# Mutating a minibinder against RutC, step by step

The target is the bacterial aminoacrylate peracid reductase RutC.

Target sequence: MPKEYINPPGLSKSGYYTRILSITRPSKLIYIAGQVPSDENGKPVHVGDIRSQFIAVLDALTVQLQAAGATWDDVVFRRAYAVDVPAFVEHCVRDETFPAPWSREHPSPSTLIGVTALANPSFLIELEIAAVIGD

Starting minibinder: GYNRTRAERARARRAQALAVEFRARLHGYVAAANASDDSGERQRIIDQVEALLNEFRRERGLFAGMSLGKWMTFKIANYLELLREENRRRNQ

This is the structural model for those sequences.
Amino acid sequence: MPKEYINPPGLSKSGYYTRILSITRPSKLIYIAGQVPSDENGKPVHVGDIRSQFIAVLDALTVQLQAAGATWDDVVFRRAYAVDVPAFVEHCVRDETFPAPWSREHPSPSTLIGVTALANPSFLIELEIAAVIGD
Amino acid sequence: GYNRTRAERARARRAQALAVEFRARLHGYVAAANASDDSGERQRIIDQVEALLNEFRRERGLFAGMSLGKWMTFKIANYLELLREENRRRNQ
Repeated sequence: MPKEYINPPGLSKSGYYTRILSITRPSKLIYIAGQVPSDENGKPVHVGDIRSQFIAVLDALTVQLQAAGATWDDVVFRRAYAVDVPAFVEHCVRDETFPAPWSREHPSPSTLIGVTALANPSFLIELEIAAVIGD
Repeated sequence: GYNRTRAERARARRAQALAVEFRARLHGYVAAANASDDSGERQRIIDQVEALLNEFRRERGLFAGMSLGKWMTFKIANYLELLREENRRRNQ
């Protein structure tokens, strides 16, 4: 399953995402529902703490990738929904002390969107991902 | 194009499986500490989470060159600090 990571010349680059990911002859497409920072009973955790909330979201996605037979290296798209985009960028994206579980050399395409609210007003961040597995 | 070898994919799967195992142990400790009304018991659980972090660090060879390893170390350390802060707060 060939993967091509493409950042066309003349457009800006970021270490957080690649502009284009082209995939040839995939075997399995995996779509994972957006994750919010909740416990096993759906109760919000780490209220008011965007870093710990994002850690909880990434942690839950790691479990779901494993259940789907995938790894973070198989992730081909990320969508983030944040209530306070500047705070999320400052504390989770541009903070070099915050490591991501995905490759920094070959990051997937990504979209970051500011929203008025998520399903619970205590959720500051939601992240959805898609993964692709080849033979 | 970028393609991972079969060996690289197998190592990534093993690393992620181990990460999920450590996560399950971590969350068990966090749940136990949150449920405890005894400060001594909470401190013993905090010591177990610190030991878990040290145990994970000994697995660094499996995670060599993988962002997942740095991520897991960071996550366990973050939860350890959250548990310490909550224990101090509850002891006041």

All structures and outcomes here are computed predictions, with nothing measured in a lab.

Step 1. R23S, in the binder's first helix, makes the modelled interaction stronger and is carried forward. Arg23 lay against the target's Asp59 and Val63, forming a salt bridge with the aspartate. The much smaller serine only grazes Asp59, while the binder's His27, a helical turn away, now packs against that residue. A salt bridge is not automatically worth keeping, and here the long arginine may have prevented the helix from settling closely.

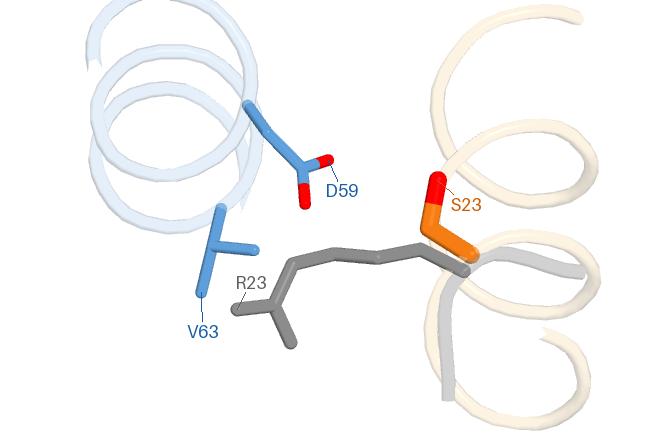
R23S, with the old side chain in gray, the new one in orange, and the target's Asp59 and Val63 in blue. Only one of the repeated predictions is pictured each time, with dashes for its possible hydrogen bonds; the text goes by what most predictions agree on, which may be fewer bonds.

Step 2. With A12K, also in the first helix, computed binding stays about the same. Ala12 only brushes the target's Thr71 and Asp73, whereas lysine reaches Asp73 and forms a salt bridge. Other polar contacts appear too, but the binder's Tyr2 loses its hold on the target's Lys3, Tyr5 and His106. The gains and losses plausibly cancel, and alanine stays.

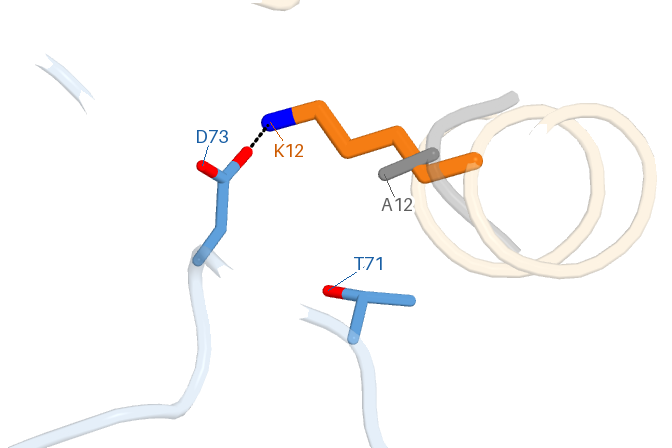
A12K beside the target's Thr71 and Asp73.

Step 3. Y79L, in the third helix, is predicted to be harmful and is dropped. The tyrosine ring rests against His46 in a target loop, which leucine hardly reaches. Both side chains offer a hydrophobic surface, so the result suggests that the length or flat shape of tyrosine matters beside the histidine ring.

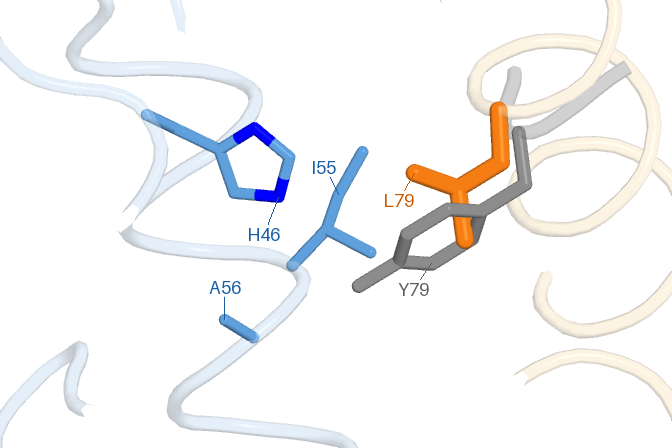
Y79L with the target's His46, Ile55 and Ala56.

Step 4. F74W leaves the modelled interaction essentially unchanged. Phe74, on the binder's third helix, sits among the target's Arg51, Ile55, Phe98 and Pro99. Tryptophan keeps the hydrophobic partners and exchanges the Arg51 contact for a hydrogen bond to the backbone of the target's Thr97. Nearby, the binder's Asn78 loses its hydrogen bond to the target's Ser52. The site seems to accept a larger ring without rewarding it, and phenylalanine is retained.

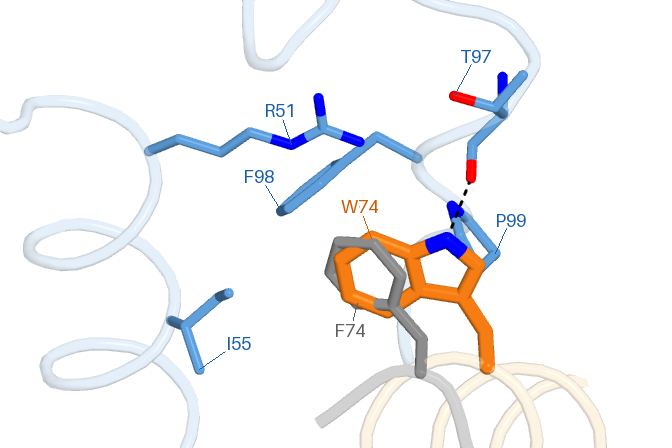
F74W among the target's Arg51, Ile55, Thr97, Phe98 and Pro99.

Step 5. Computed binding goes down with L82F, farther along the third helix. Leu82 lies at the edge of the interface, just within reach of the target's His46, Asp49 and Ser52. Phenylalanine finds no lasting partner there, and the binder's Asn78 loses its contacts with the target's Ser52 and Ile55. The bulkier ring may be disturbing a useful neighbor a turn away, and the mutation is set aside.

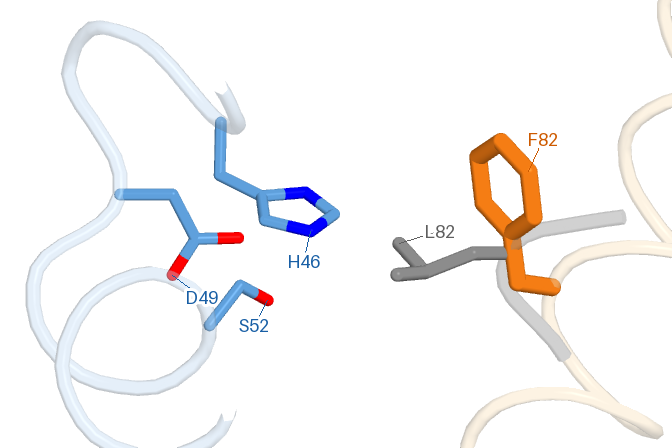
L82F near the target's His46, Asp49 and Ser52.

Step 6. W71F is predicted to stabilize the complex, and it joins R23S in the best design so far. Trp71, in the third helix, touched the target's Leu58, Asp59, Pro99, Ala100 and Pro101. Phenylalanine keeps Leu58 and Pro101 and trades the others for Ile55 and Phe98, while the binder's Ser67 settles against the target's Pro101 and Trp102. The smaller, wholly nonpolar ring appears to fit better between the target's helix and the adjoining loop.

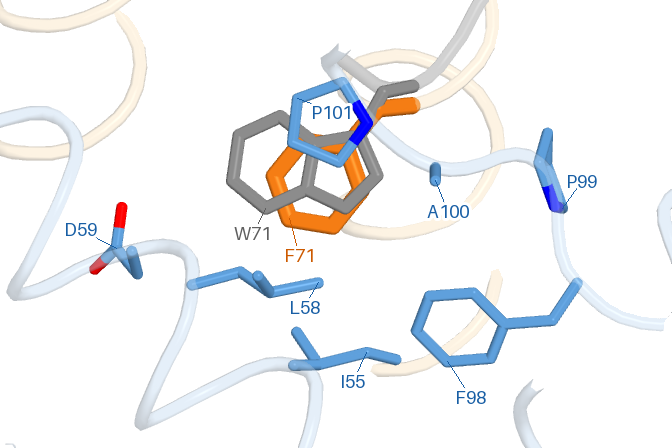
W71F with the target's Ile55, Leu58, Asp59 and the loop from Phe98 to Pro101.

Step 7. F74L is expected to hurt, so Phe74 stays. Leucine still meets the target's Ile55, Phe98 and Pro99, but it misses Arg51. The binder's Phe71 also loses the target's Phe98, and its Ser67 no longer packs against the target's Trp102. Since tryptophan was tolerated here, the position probably needs the breadth of an aromatic ring as well as hydrophobicity.

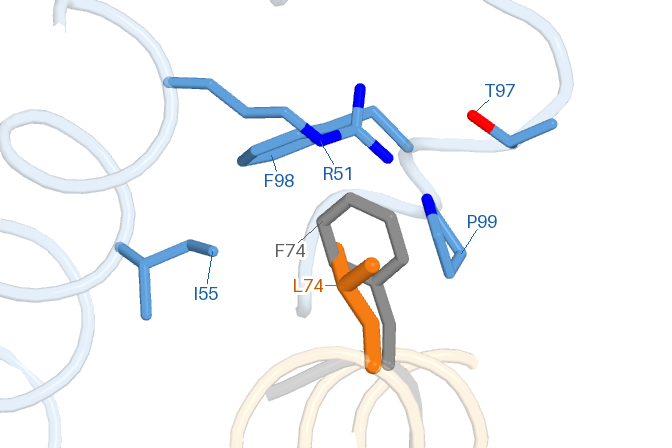
F74L among the target's Arg51, Ile55, Thr97, Phe98 and Pro99.

Step 8. At the binder's N-terminus, G1E makes no real difference to computed binding and is not kept. Glycine skims the target's Lys3 and Glu4, while glutamate leans on the target's Pro2 without forming a salt bridge to the lysine. A contact at a presumably mobile chain end may be worth little.

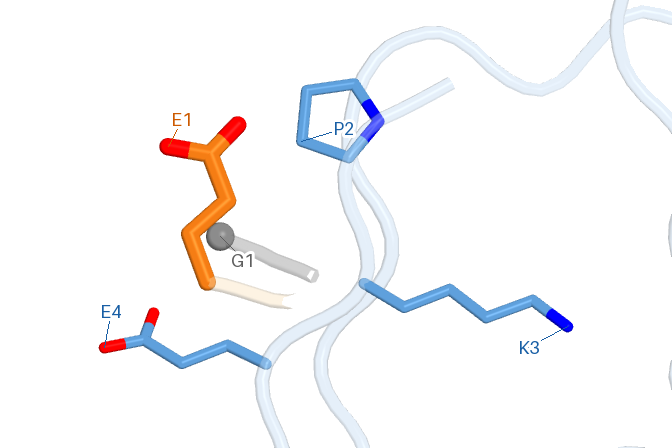
G1E beside the target's Pro2, Lys3 and Glu4.

Step 9. Y2S+S23F+F71V+N78H makes the modelled interaction far weaker, and the set is discarded. The mutant cannot be placed on the target with confidence, so only the old contacts offer clues. The binder's Tyr2 held the target's Lys3, Tyr5 and His106, and its Ser23 had by now gained a hydrogen bond to the target's Asp59. On the third helix, Phe71 filled the hydrophobic site and Asn78 hydrogen-bonded to the target's Arg51 and Ser52. Removing aromatic rings while enlarging small polar residues could spoil the fit in several places, but no single mutation can be blamed.

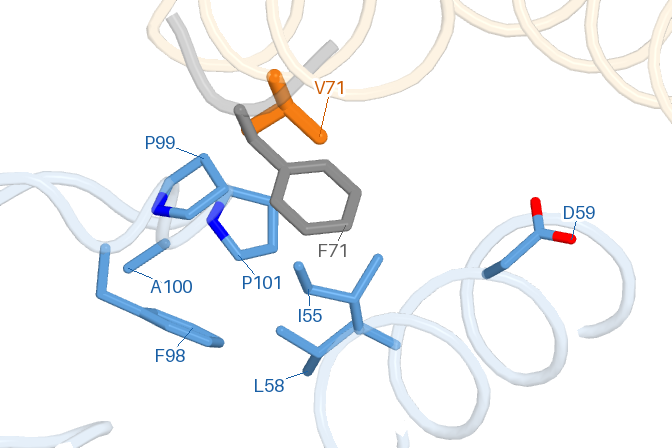
F71V, one of this step's mutations, with the target's Ile55, Leu58, Asp59 and Phe98 to Pro101.

Step 10. N87Q is predicted to be harmless, though it brings no gain and is left out. The position lies late in the third helix, where neither asparagine nor glutamine keeps in contact with the target. Lengthening an amide side chain so far from the interface would be expected to change little.

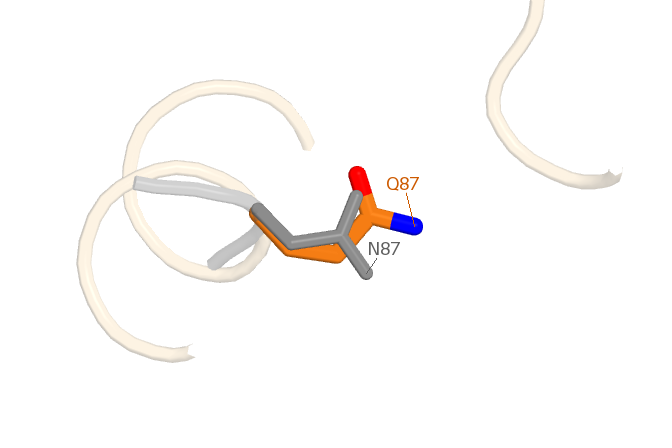
N87Q, with no target residue near enough to be drawn.

Step 11. Computed binding drops sharply with Y2Q+V20F+F74Y+N78Y, and none of these is kept. Gln2 retains only a trace of the tyrosine's contacts. In the first helix, Val20 nestled against the target's Thr62, Val63 and Gln66, but Phe20 meets only Val63. Tyr74 hydrogen-bonds to the target's Arg51 and gives up Ile55, while Tyr78 stays in touch with the asparagine's partners. The binder's Ser23 also loses its hydrogen bond to the target's Asp59. Added bulk on both helices and a loosened N-terminal loop are plausible causes, though their effects cannot be separated.

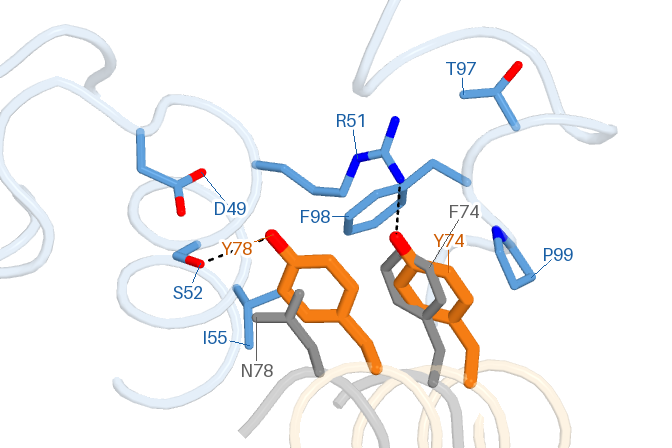
F74Y and N78Y with target residues including Arg51, Ser52, Ile55, Phe98 and Pro99.

Step 12. A33F is expected neither to help nor to hurt, and alanine remains. Neither side chain at this first-helix position has a stable partner on the target. The binder's Arg13 regains a contact with the target's Thr71, to no evident benefit. Extra hydrophobic surface presumably achieves little when it has nothing on the target to cover.

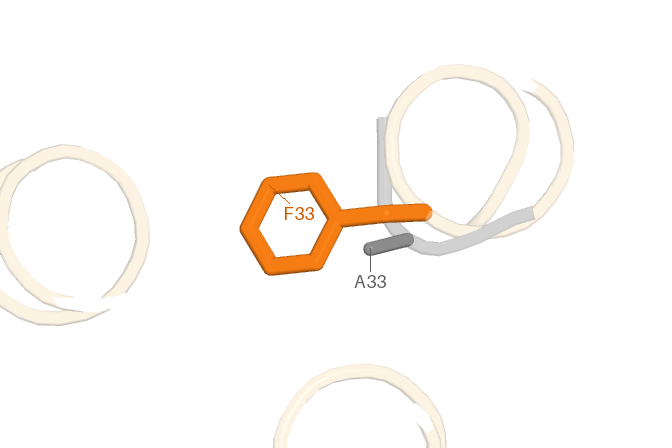
A33F, with no target residue close enough to appear.

Step 13. The modelled interaction holds about level with K75L, which is not adopted at this step. Lys75, in the third helix, lies across the target's Ile55 and Asp59 and forms a salt bridge with the latter. Leucine preserves the packing without the charge, and the binder's Gln16 rearranges its contacts around the target's Thr62 and Gln66. This suggests that the lysine's hydrocarbon stem does much of its work and that the salt bridge is dispensable.

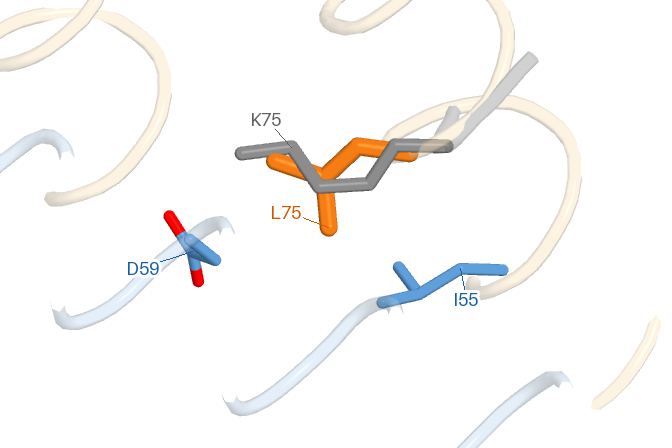
K75L against the target's Ile55 and Asp59.

Step 14. A51D+E59Q+G69Y+K75L is predicted to be helpful, and all four mutations enter the best design so far. The binder's positions 51 and 59, in the second helix, and 69, in the third, have no lasting contact with the target before or after. Leu75 again covers the target's Ile55 and Asp59, and the binder's Gln16 shifts as in the previous step. Because K75L alone was neutral, the gain seems to need at least one of the other mutations, perhaps through an effect on the binder's own fold. The contacts do not explain it.

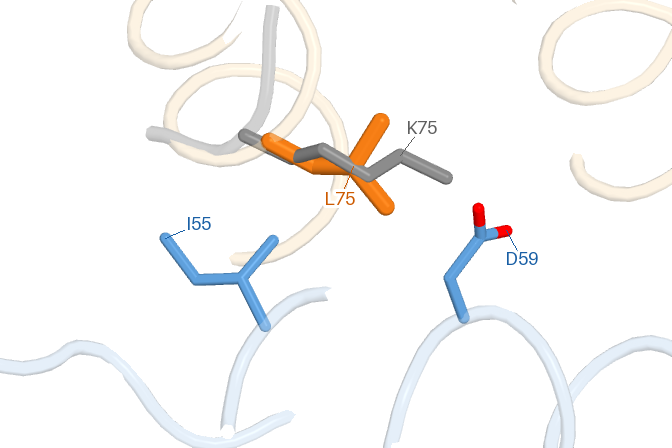
K75L, one of this step's mutations, with the target's Ile55 and Asp59.

Step 15. R4V, in the binder's N-terminal loop, is predicted to destabilize the complex and is rejected. Arg4 forms a salt bridge with the target's Asp73, despite sitting near the like charge of the target's Lys3. Valine loses touch with the target, and the binder's Ser67 and Phe71 lose their packing with the target's Trp102 and Phe98, respectively. The arginine may act as a tether that helps position the rest of the binder.

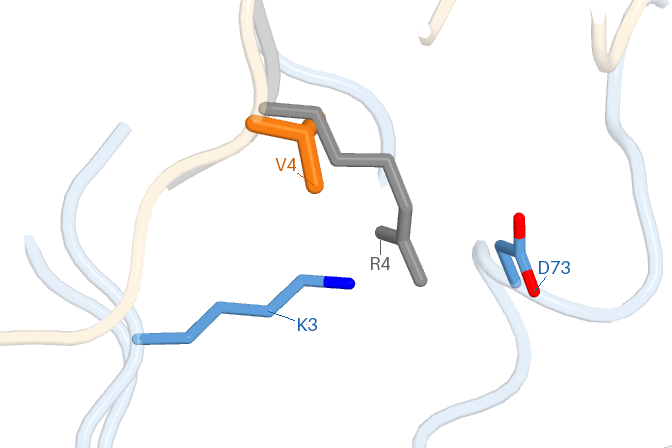
R4V near the target's Lys3 and Asp73.

Step 16. With R4H, computed binding goes down, so Arg4 stays. Histidine is shorter than arginine and mostly uncharged at neutral pH, and it makes only glancing contact with the target's Asp73. The binder's Phe71 and Phe74 also lose the target's Phe98 and Arg51, respectively. Together with the valine result, this points to a need for reach and positive charge, which polarity alone does not supply.

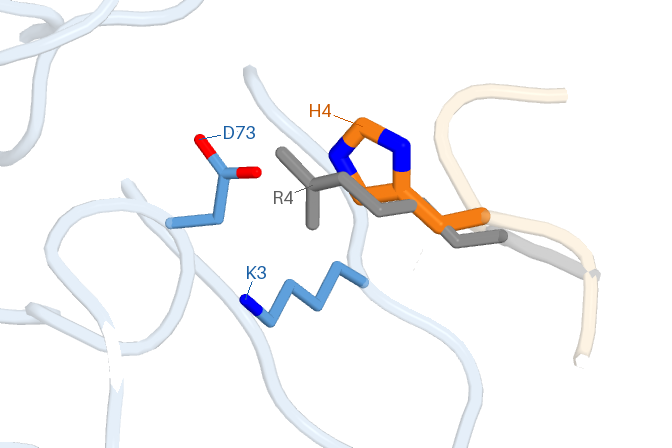
R4H near the target's Lys3 and Asp73.

Step 17. L75W is expected to hurt badly, and leucine is kept. Tryptophan touches the same target residues, Ile55 and Asp59, so the contacts leave this large loss unexplained. One possibility is that the site suits slim, flexible side chains such as lysine and leucine but has too little room for a broad, rigid ring.

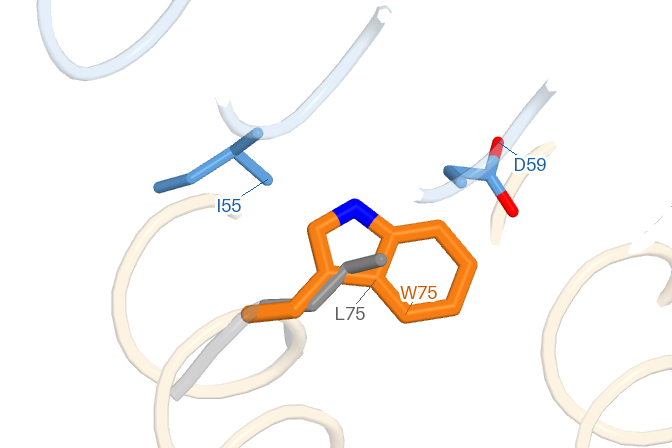
L75W against the target's Ile55 and Asp59.

The best design overall comes from step 14 and carries R23S+A51D+E59Q+G69Y+W71F+K75L. Its modelled interaction is far stronger than that of the starting design, and its interface is predicted with confidence.

Final minibinder: GYNRTRAERARARRAQALAVEFSARLHGYVAAANASDDSGERQRIIDQVEDLLNEFRRQRGLFAGMSLYKFMTFLIANYLELLREENRRRNQ

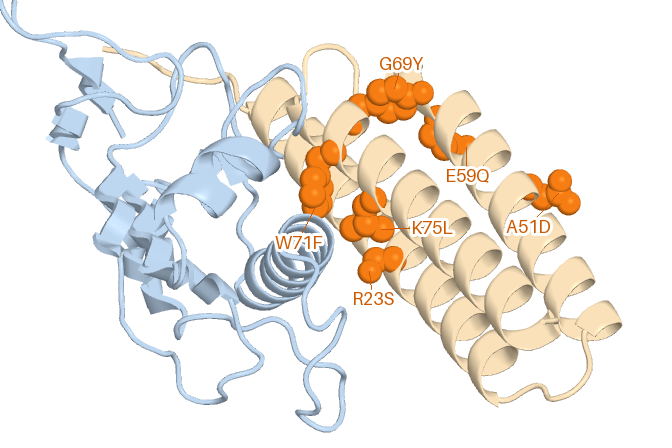
The whole final complex, with the target in pale blue, the binder in pale orange, and side chains that differ from the start as orange spheres.

Against this target, the predictions favor a closely fitted hydrophobic center on the binder's third helix, facing the target's Ile55, Leu58, Phe98, Pro99 and Pro101. Binder position 71 does better with phenylalanine than with tryptophan. Position 74 favors an aromatic ring, with phenylalanine and tryptophan both ahead of leucine, and position 75 accepts leucine or lysine. At the edge, the binder's Tyr79 is preferred to leucine beside the target's His46, and its Asn78 supplies a hydrogen bond to the target's Ser52.

Around that center, the predictions favor a small polar residue at binder position 23, opposite the target's Asp59, and a long, positively charged one at position 4, reaching the target's Asp73. Salt bridges to Asp59 appear expendable, while the one from Arg4 appears worth protecting. The binder's Tyr2, Gln16, Val20, His27 and Ser67 also carry the modelled interface, although, like Asn78, none was mutated alone. The changes to avoid are tryptophan at 75, phenylalanine at 82, and loss of the rings at 74 and 79 or the arginine at 4. Both combinations that altered several interface residues at once were also predicted to be very harmful.